A binder to this site on Holliday junction resolvase faces a mixed surface. Aromatic and aliphatic side chains from the target's strands and helices lie beside charged residues and loop backbone, so one binder helix has to cover greasy surface while satisfying the polar groups around it.

Target sequence: MPIKTYHKGARAERELIHFLNARGFSCVRSASSGGYMYPVDVVAMKKDVILTFEIKSWAKKPKLDKSKMARFKEWSANAGAFPFLAWYNENRWRFLTLKQAEENQYEDENWMSLDNLISVFGV

Starting minibinder, 65 residues: NRRNRPLTKKEKKVLKQIEEKSAELSRMIRAKRDGSDPDVTKFGIVEVHFQIKSLKNKFDRLRRQ

A model of the two together, with the target as the first chain:
């Protein structure tokens, strides 16, 4: 396996944070994402808006398992955050709301671009 | 061109869904602003907005067939 595949997730996460920073979000990433204590990969905050992201940089379309979904949902609700499944593939970001993932709505037309996501929050 | 063809039954159904969701979104925005419906939340409004975008993407895909 090429070494680039190993580093793709960390680079993709950093690039998403840079895009959100440029649009006025302050971001925090978990040092230990996906673990029991830290069910969220990135938290992005701007005044009255909090977003949470579970990030996948796989070649194939991701799906969240039910136990991870439940923990991600609870953490995000406690924080007052809007949760997304974020998929980086083919040099672009695609986003699915957690509700769409819960409802098994993974069809390609349901994934939104970063620009679509930002436009919804009016920022 | 293919864009001038009559709408199919499926396309008409998706357009109706877009219209219904857009009306729902407008109602929710007014209700949130006025405080007249406590079940309407900021997250509910955001989710309906994404549902509308998904339906518009579906309509565009059907028109290309």
């Amino acid at each position: 396996m090429p070494i680039k595949t190993y580093h793709k997730g960390a680079r993709a996460e950093r690039e998403l944070i840079h895009f959100l920073n440029a649009r006025g979000f302050s971001c925090v990433r978990s040092a230990s994402s996906g673990g029991y204590m830290y069910p969220v990969d990135v938290v992005a905050m701007k005044k009255d808006v909090i977003l949470t992201f579970e990030i996948k940089s796989w070649a194939k379309k991701p799906k969240l398992d039910k136990s991870k979904m439940a923990r991600f949902k609870e953490w995000s609700a406690n924080a007052g955050a809007f949760p997304f499944l974020a998929w980086y593939n083919e040099n672009r970001w695609r986003f699915l709301t957690l509700k769409q993932a819960e409802e098994n709505q993974y069809e390609d037309e349901n994934w939104m671009s970063l620009d679509n996501l930002i436009s919804v929050f009016g920022v | 061109n293919r864009r001038n063809r009559p709408l199919t039954k499926k396309e008409k159904k998706v357009l109706k869904q877009i219209e219904e969701k857009s009306a729902e979104l407008s109602r929710m925005i007014r209700a949130k602003r006025d405080g007249s419906d406590p079940d309407v939340t900021k997250f509910g409004i955001v989710e309906v907005h994404f549902q509308i975008k998904s339906l518009k993407n579906k309509f565009d895909r059907l028109r290309r067939q």

All structures and effects on binding here are computed, not measured, and may be mistaken. Each candidate is compared with the parent, the best design so far. Every change falls in the binder's second helix.

## Candidate 1: position 43

What does F43->D do to the starting design?

Result: It is expected to reduce affinity. F43 rests against target G80, A81 and F82, whereas the aspartate variant has no reliable placement. A short, charged group probably cannot replace the ring's nonpolar cover.

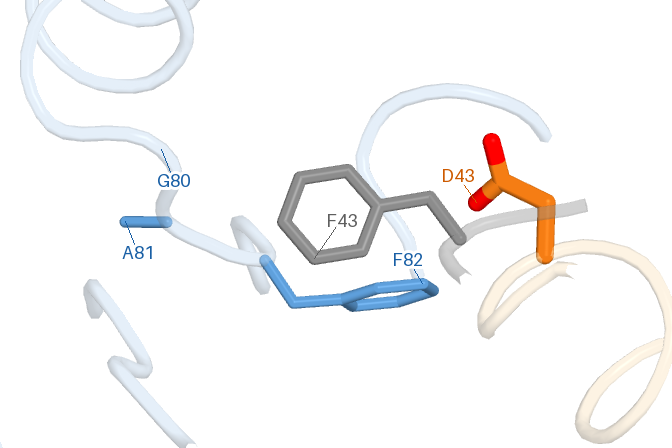
F43->D beside target G80, A81 and F82, with the old side chain gray, the new one orange and target residues blue. Dashes in these pictures mark polar contacts in a single prediction; only those that persist from model to model count as bonds in the text.

## Candidate 2: position 47

How does the charge reversal E47->R fare?

Result: This is a poorer predicted binder. E47 hydrogen-bonds to target T97 and lies against K99, whose positive charge should suit glutamate. With arginine, the binder's position becomes uncertain.

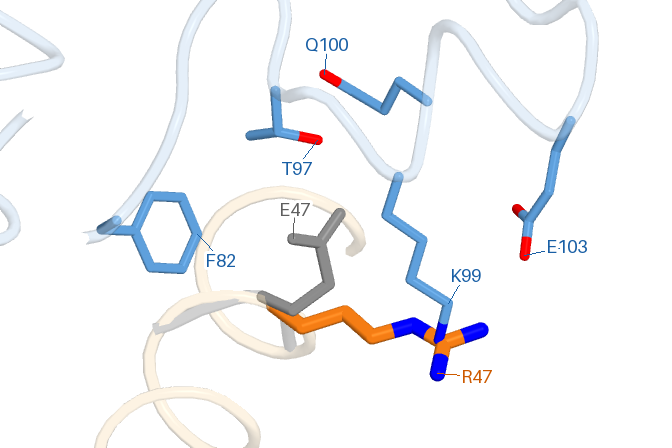
E47->R, laid onto the parent's pose, near target T97 and K99.

## Candidate 3: position 50

Can leucine stand in for phenylalanine in F50->L?

Result: The change is predicted to be damaging. F50 sits among target F84, T97, M112, L117 and V120. Leucine keeps the greasy character but yields no dependable complex, suggesting that size and shape matter too.

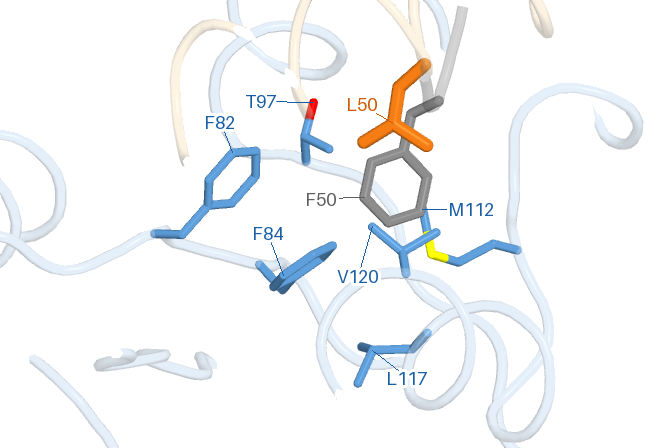
F50->L among target F84, M112, L117 and V120.

## Candidate 4: position 46

What follows from trimming a side chain with V46->A?

Result: It is expected to enhance affinity. Valine touches target F82, V120 and F121; alanine gives up only V120. The smaller residue may let the helix settle better, and binder F50 now also reaches F82 and F121. This candidate becomes the parent.

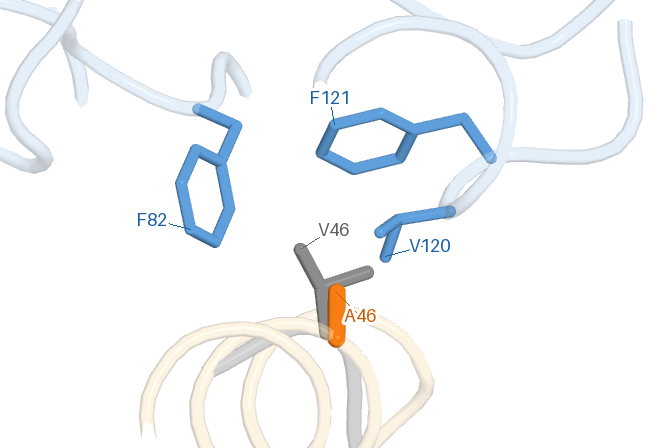
V46->A beside target F82, V120 and F121.

## Candidate 5: position 58

Does K58->Y suit the far end of the interface?

Result: The model makes it much less likely to bind. The parent's K58 lies against target E109, and tyrosine leaves the pose unresolved. Removing a flexible, positive side chain beside that acid may contribute.

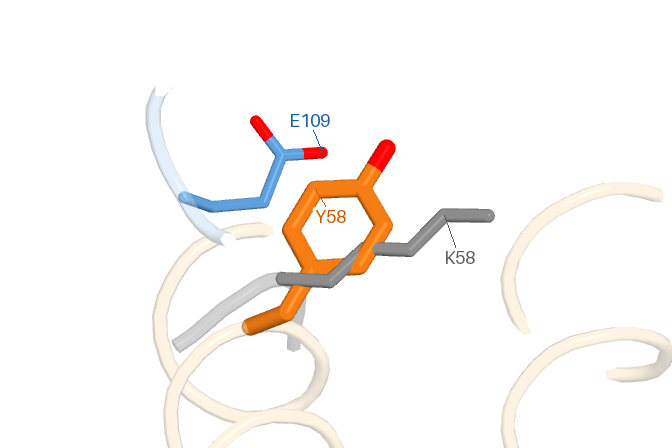
K58->Y near target E109.

## Candidate 6: position 54

What happens with S54->H?

Result: It is expected to hurt badly. Serine hydrogen-bonds to target Q100 and N110. Histidine can form hydrogen bonds too, but its ring may be too bulky here, and no convincing pose emerges.

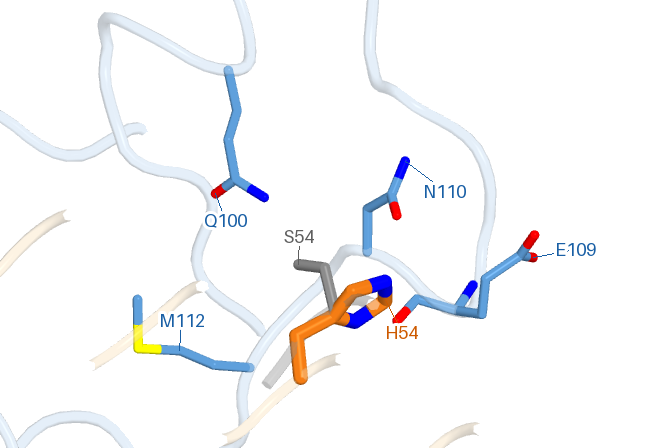
S54->H near target Q100 and N110.

## Candidate 7: position 50

What does the added hydroxyl of F50->Y bring?

Result: The candidate is a far poorer predicted binder. Tyrosine hydrogen-bonds to the backbone of target N110 and touches Q100, but loses target F82, F84, T97, L117 and F121. The pose shifts, pulling binder F43 off target G80 and A81. The hydroxyl seems to favor polar partners at the expense of nonpolar packing.

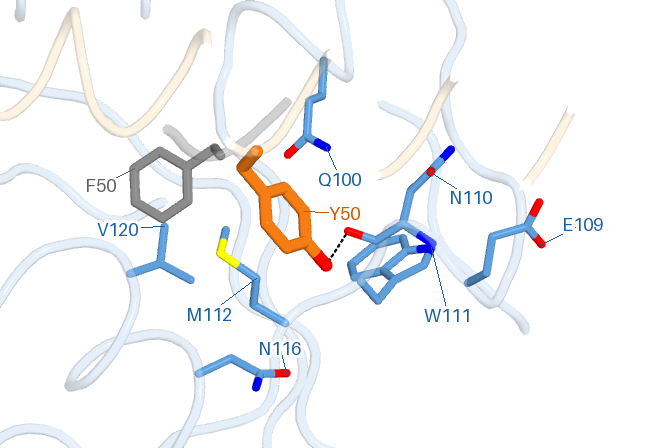
F50->Y near target Q100, N110, M112 and V120.

## Candidate 8: position 57

How does N57->E compare with the parent?

Result: It is expected to reduce affinity sharply, with no trustworthy pose. Asparagine hydrogen-bonds to the backbone of target E109. Glutamate has no side-chain hydrogen to donate and may also repel that acid.

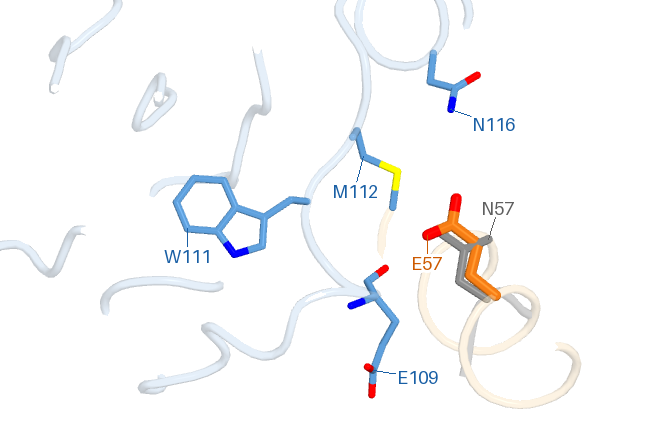
N57->E, laid onto the parent's pose, near target E109 and W111.

## Candidate 9: position 58

What about a ring without a hydroxyl, K58->F?

Result: This is predicted to be damaging. Phenylalanine touches target E109 just as lysine does, so the contacts alone do not explain the decline. The missing positive charge is a plausible cause.

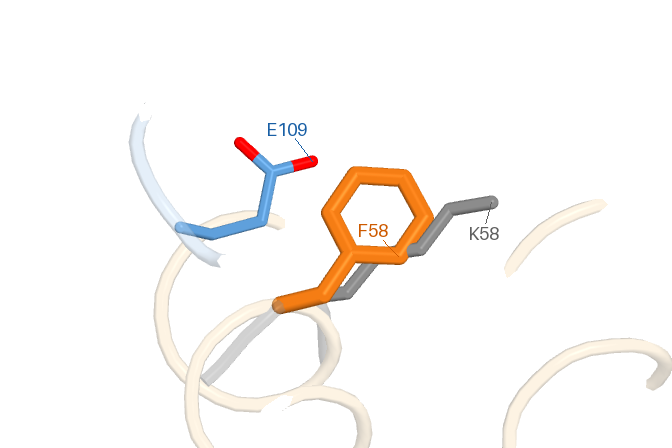
K58->F beside target E109.

## Candidate 10: position 53

What is the effect of K53->L?

Result: It is expected to help. Lysine lies on target M112 and V120; leucine keeps M112 and trades V120 for N116. An uncharged, helix-friendly side chain probably suits the methionine's surface better. The new parent carries V46->A/K53->L.

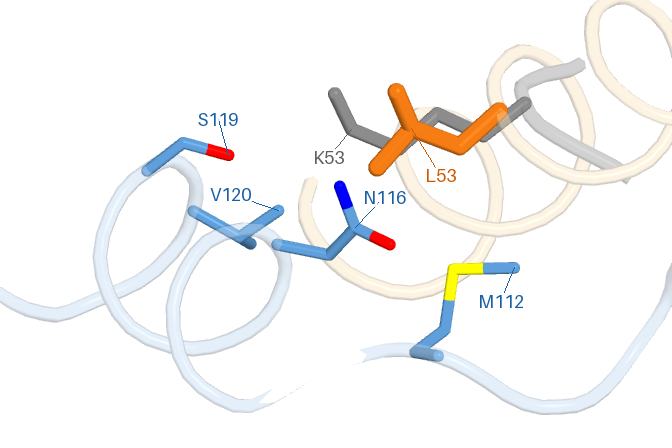
K53->L beside target M112, N116 and V120.

## Candidate 11: position 43

What does the added hydroxyl of F43->Y bring?

Result: This is a better predicted binder. The ring stays on target A81 and F82 and reaches F121, while the hydroxyl hydrogen-bonds to the backbone of target I50 and G80. Tyrosine apparently finds polar partners without sacrificing nonpolar cover. The parent is now F43->Y/V46->A/K53->L.

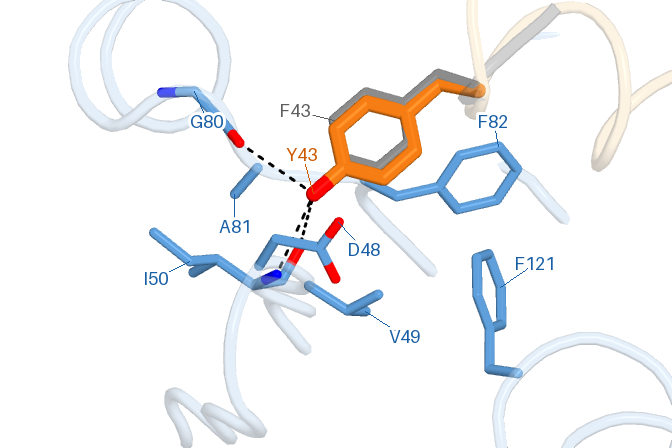
F43->Y among target I50, G80, A81, F82 and F121.

## Candidate 12: position 43

Can arginine take over through Y43->R?

Result: By the model, it is less likely to bind. Arginine touches target F82 and hydrogen-bonds to the A81 backbone, but loses tyrosine's links to I50, G80 and F121. Binder E47 also leaves target T97. As with aspartate, charge appears a poor substitute for a ring.

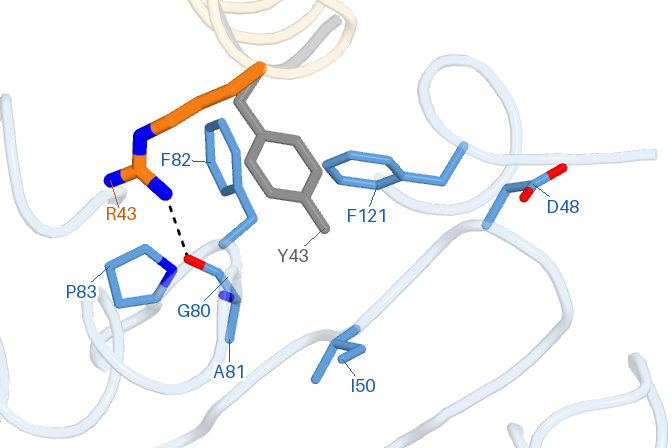
Y43->R near target I50, G80, A81 and F82.

## Candidate 13: position 47

How does E47->R fare in the current parent?

Result: It is predicted to be tolerated, with little difference either way. Arginine loses the hydrogen bond to target T97 and only grazes F82 and K99. Hydrogen bonds from binder K42 to target D48 and binder S54 to target Q100 also disappear. The contacts do not explain the neutral outcome, though the changes adopted since candidate 2 may cushion these losses. The parent keeps E47.

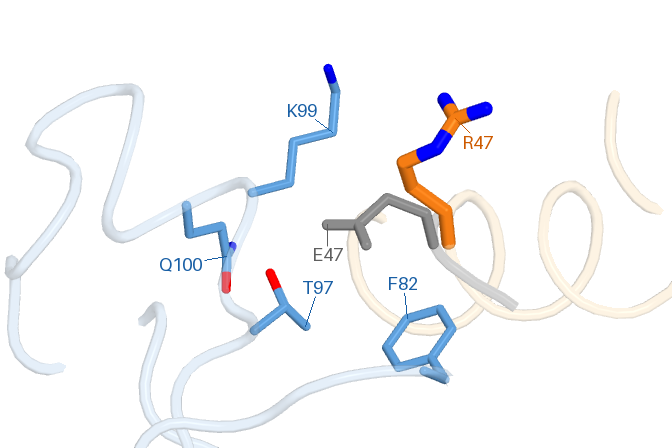
E47->R near target F82, T97 and K99.

## Candidate 14: position 42

What comes of K42->N?

Result: Expected affinity is about unchanged. Lysine forms a salt bridge with target D48 and a hydrogen bond to its backbone, while asparagine makes no lasting contact. This pairing at the interface's edge seems to add little, perhaps because water competes. The parent retains K42.

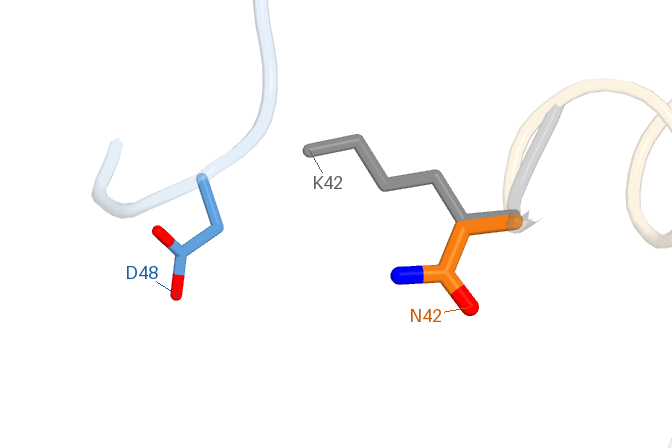
K42->N near target D48.

## Candidate 15: position 50

Does the flexible side chain of F50->M fit?

Result: It is predicted to be severely damaging. Methionine still touches target F84, T97, M112, V120 and F121, but misses F82 and L117. A slender chain probably fills this space less well than a flat ring.

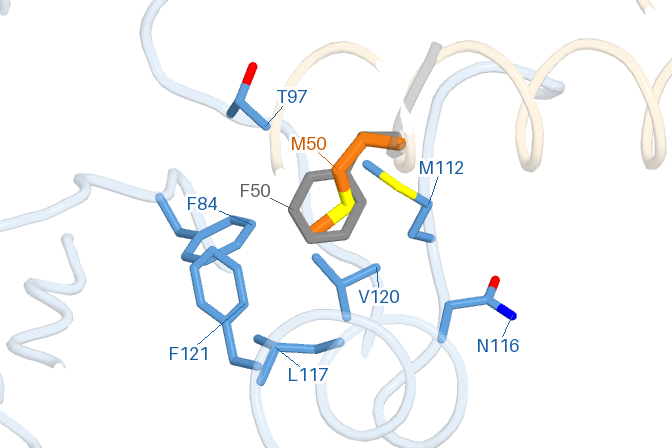
F50->M among target F84, M112, L117 and F121.

## Candidate 16: position 47

How does lysine behave in E47->K?

Result: It is expected to hurt. Lysine leaves target T97 and K99 for F82, and a new contact between binder K42 and target V49 does not compensate. Neither basic residue reproduces glutamate's hydrogen bond, although the cost varies with side chain and parent.

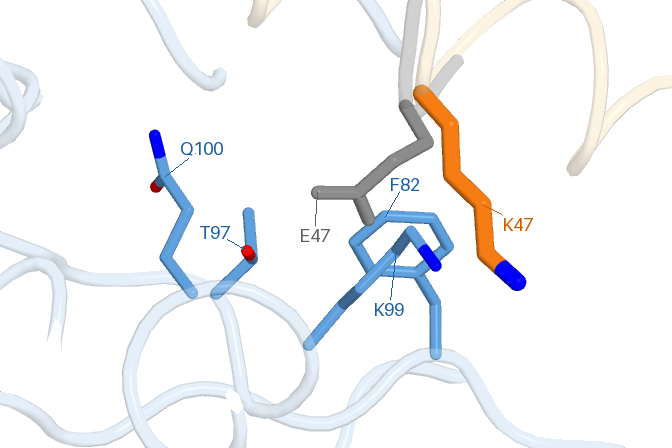
E47->K near target F82, T97 and K99.

## Candidate 17: position 50

What happens with F50->R?

Result: Binding becomes far less likely in the model, which cannot place the binder reliably. Arginine would probably have to bury its charge among the nonpolar target residues that surround phenylalanine, including F84 and M112.

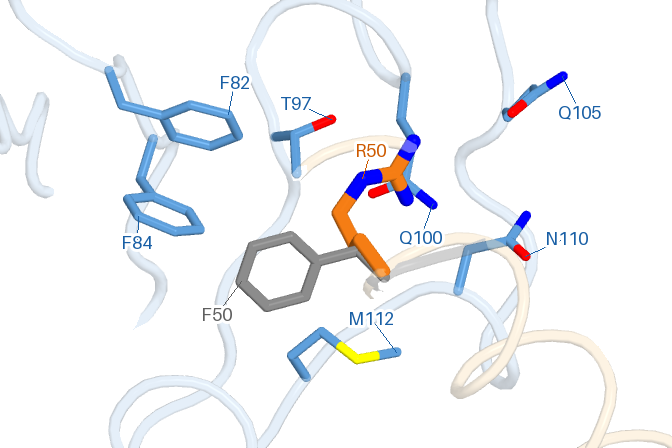
F50->R, laid onto the parent's pose, near target F82, F84 and M112.

## Candidate 18: position 58

How does a polar ring do in K58->H?

Result: This candidate is a poorer predicted binder. Histidine still touches target E109, but binder N57 loses its hydrogen bond there, binder L53 leaves target M112, and binder S54 switches from target N110's side chain to its backbone. Like the other rings tried here, histidine lacks lysine's flexibility and dependable charge, which may matter.

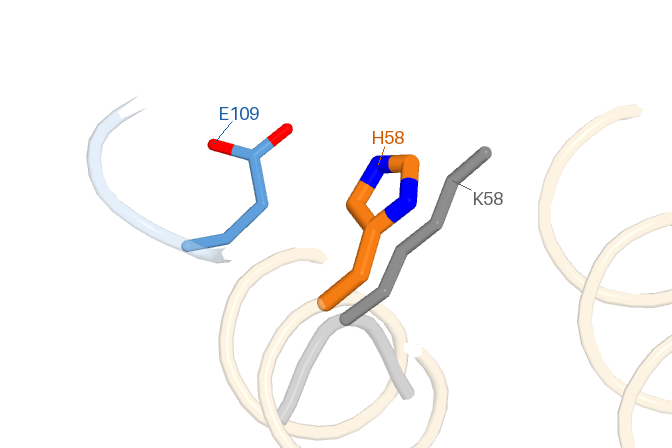
K58->H beside target E109.

## Candidate 19: position 50

What is the effect of F50->K?

Result: It is expected to reduce affinity greatly, and no credible pose remains. Lysine's hydrocarbon stem probably cannot replace the ring against target F84, L117 and V120, and its charged tip would be costly to bury.

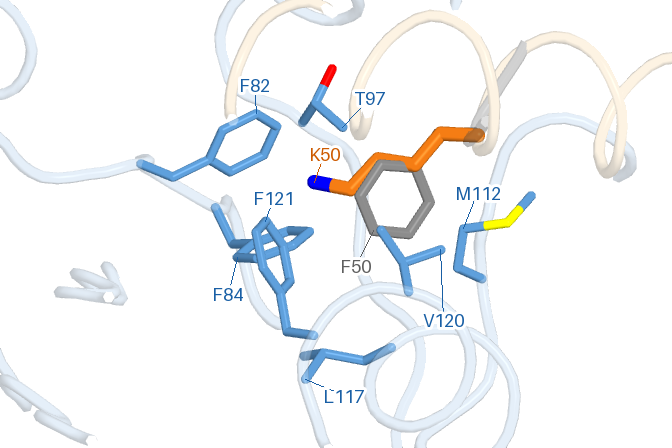
F50->K, laid onto the parent's pose, among target F84, L117 and V120.

## What this target wants

The best design carries F43->Y/V46->A/K53->L. It is a far better predicted binder than the start, with a confidently modelled interface.

Final sequence: NRRNRPLTKKEKKVLKQIEEKSAELSRMIRAKRDGSDPDVTKYGIAEVHFQILSLKNKFDRLRRQ

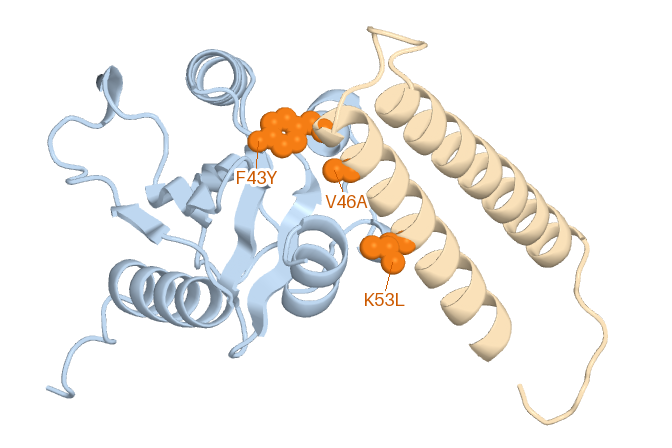
The final complex, with the target pale blue, the binder pale orange and the changed side chains at 43, 46 and 53 as orange spheres.

The predictions favor a nonpolar center built on binder F50, set among target F82, F84, M112, L117, V120 and F121. Aliphatic, charged and hydroxyl-bearing replacements all do worse there. Around it they favor a small alanine at 46 and leucine at 53. Position 43 prefers tyrosine, whose ring covers target F82 while its hydroxyl meets the target backbone; charged residues there are best avoided.

Along the polar margin, the model favors a small hydrogen-bonding serine at 54 and asparagine at 57, over histidine and glutamate respectively. Lysine is preferred to a ring at 58, beside target E109. Binder R61 forms a salt bridge with that same acid but is untested. Glutamate is the safest predicted choice at 47, near target T97 and K99, although arginine is tolerated in the improved design, and the charge at binder position 42 appears dispensable.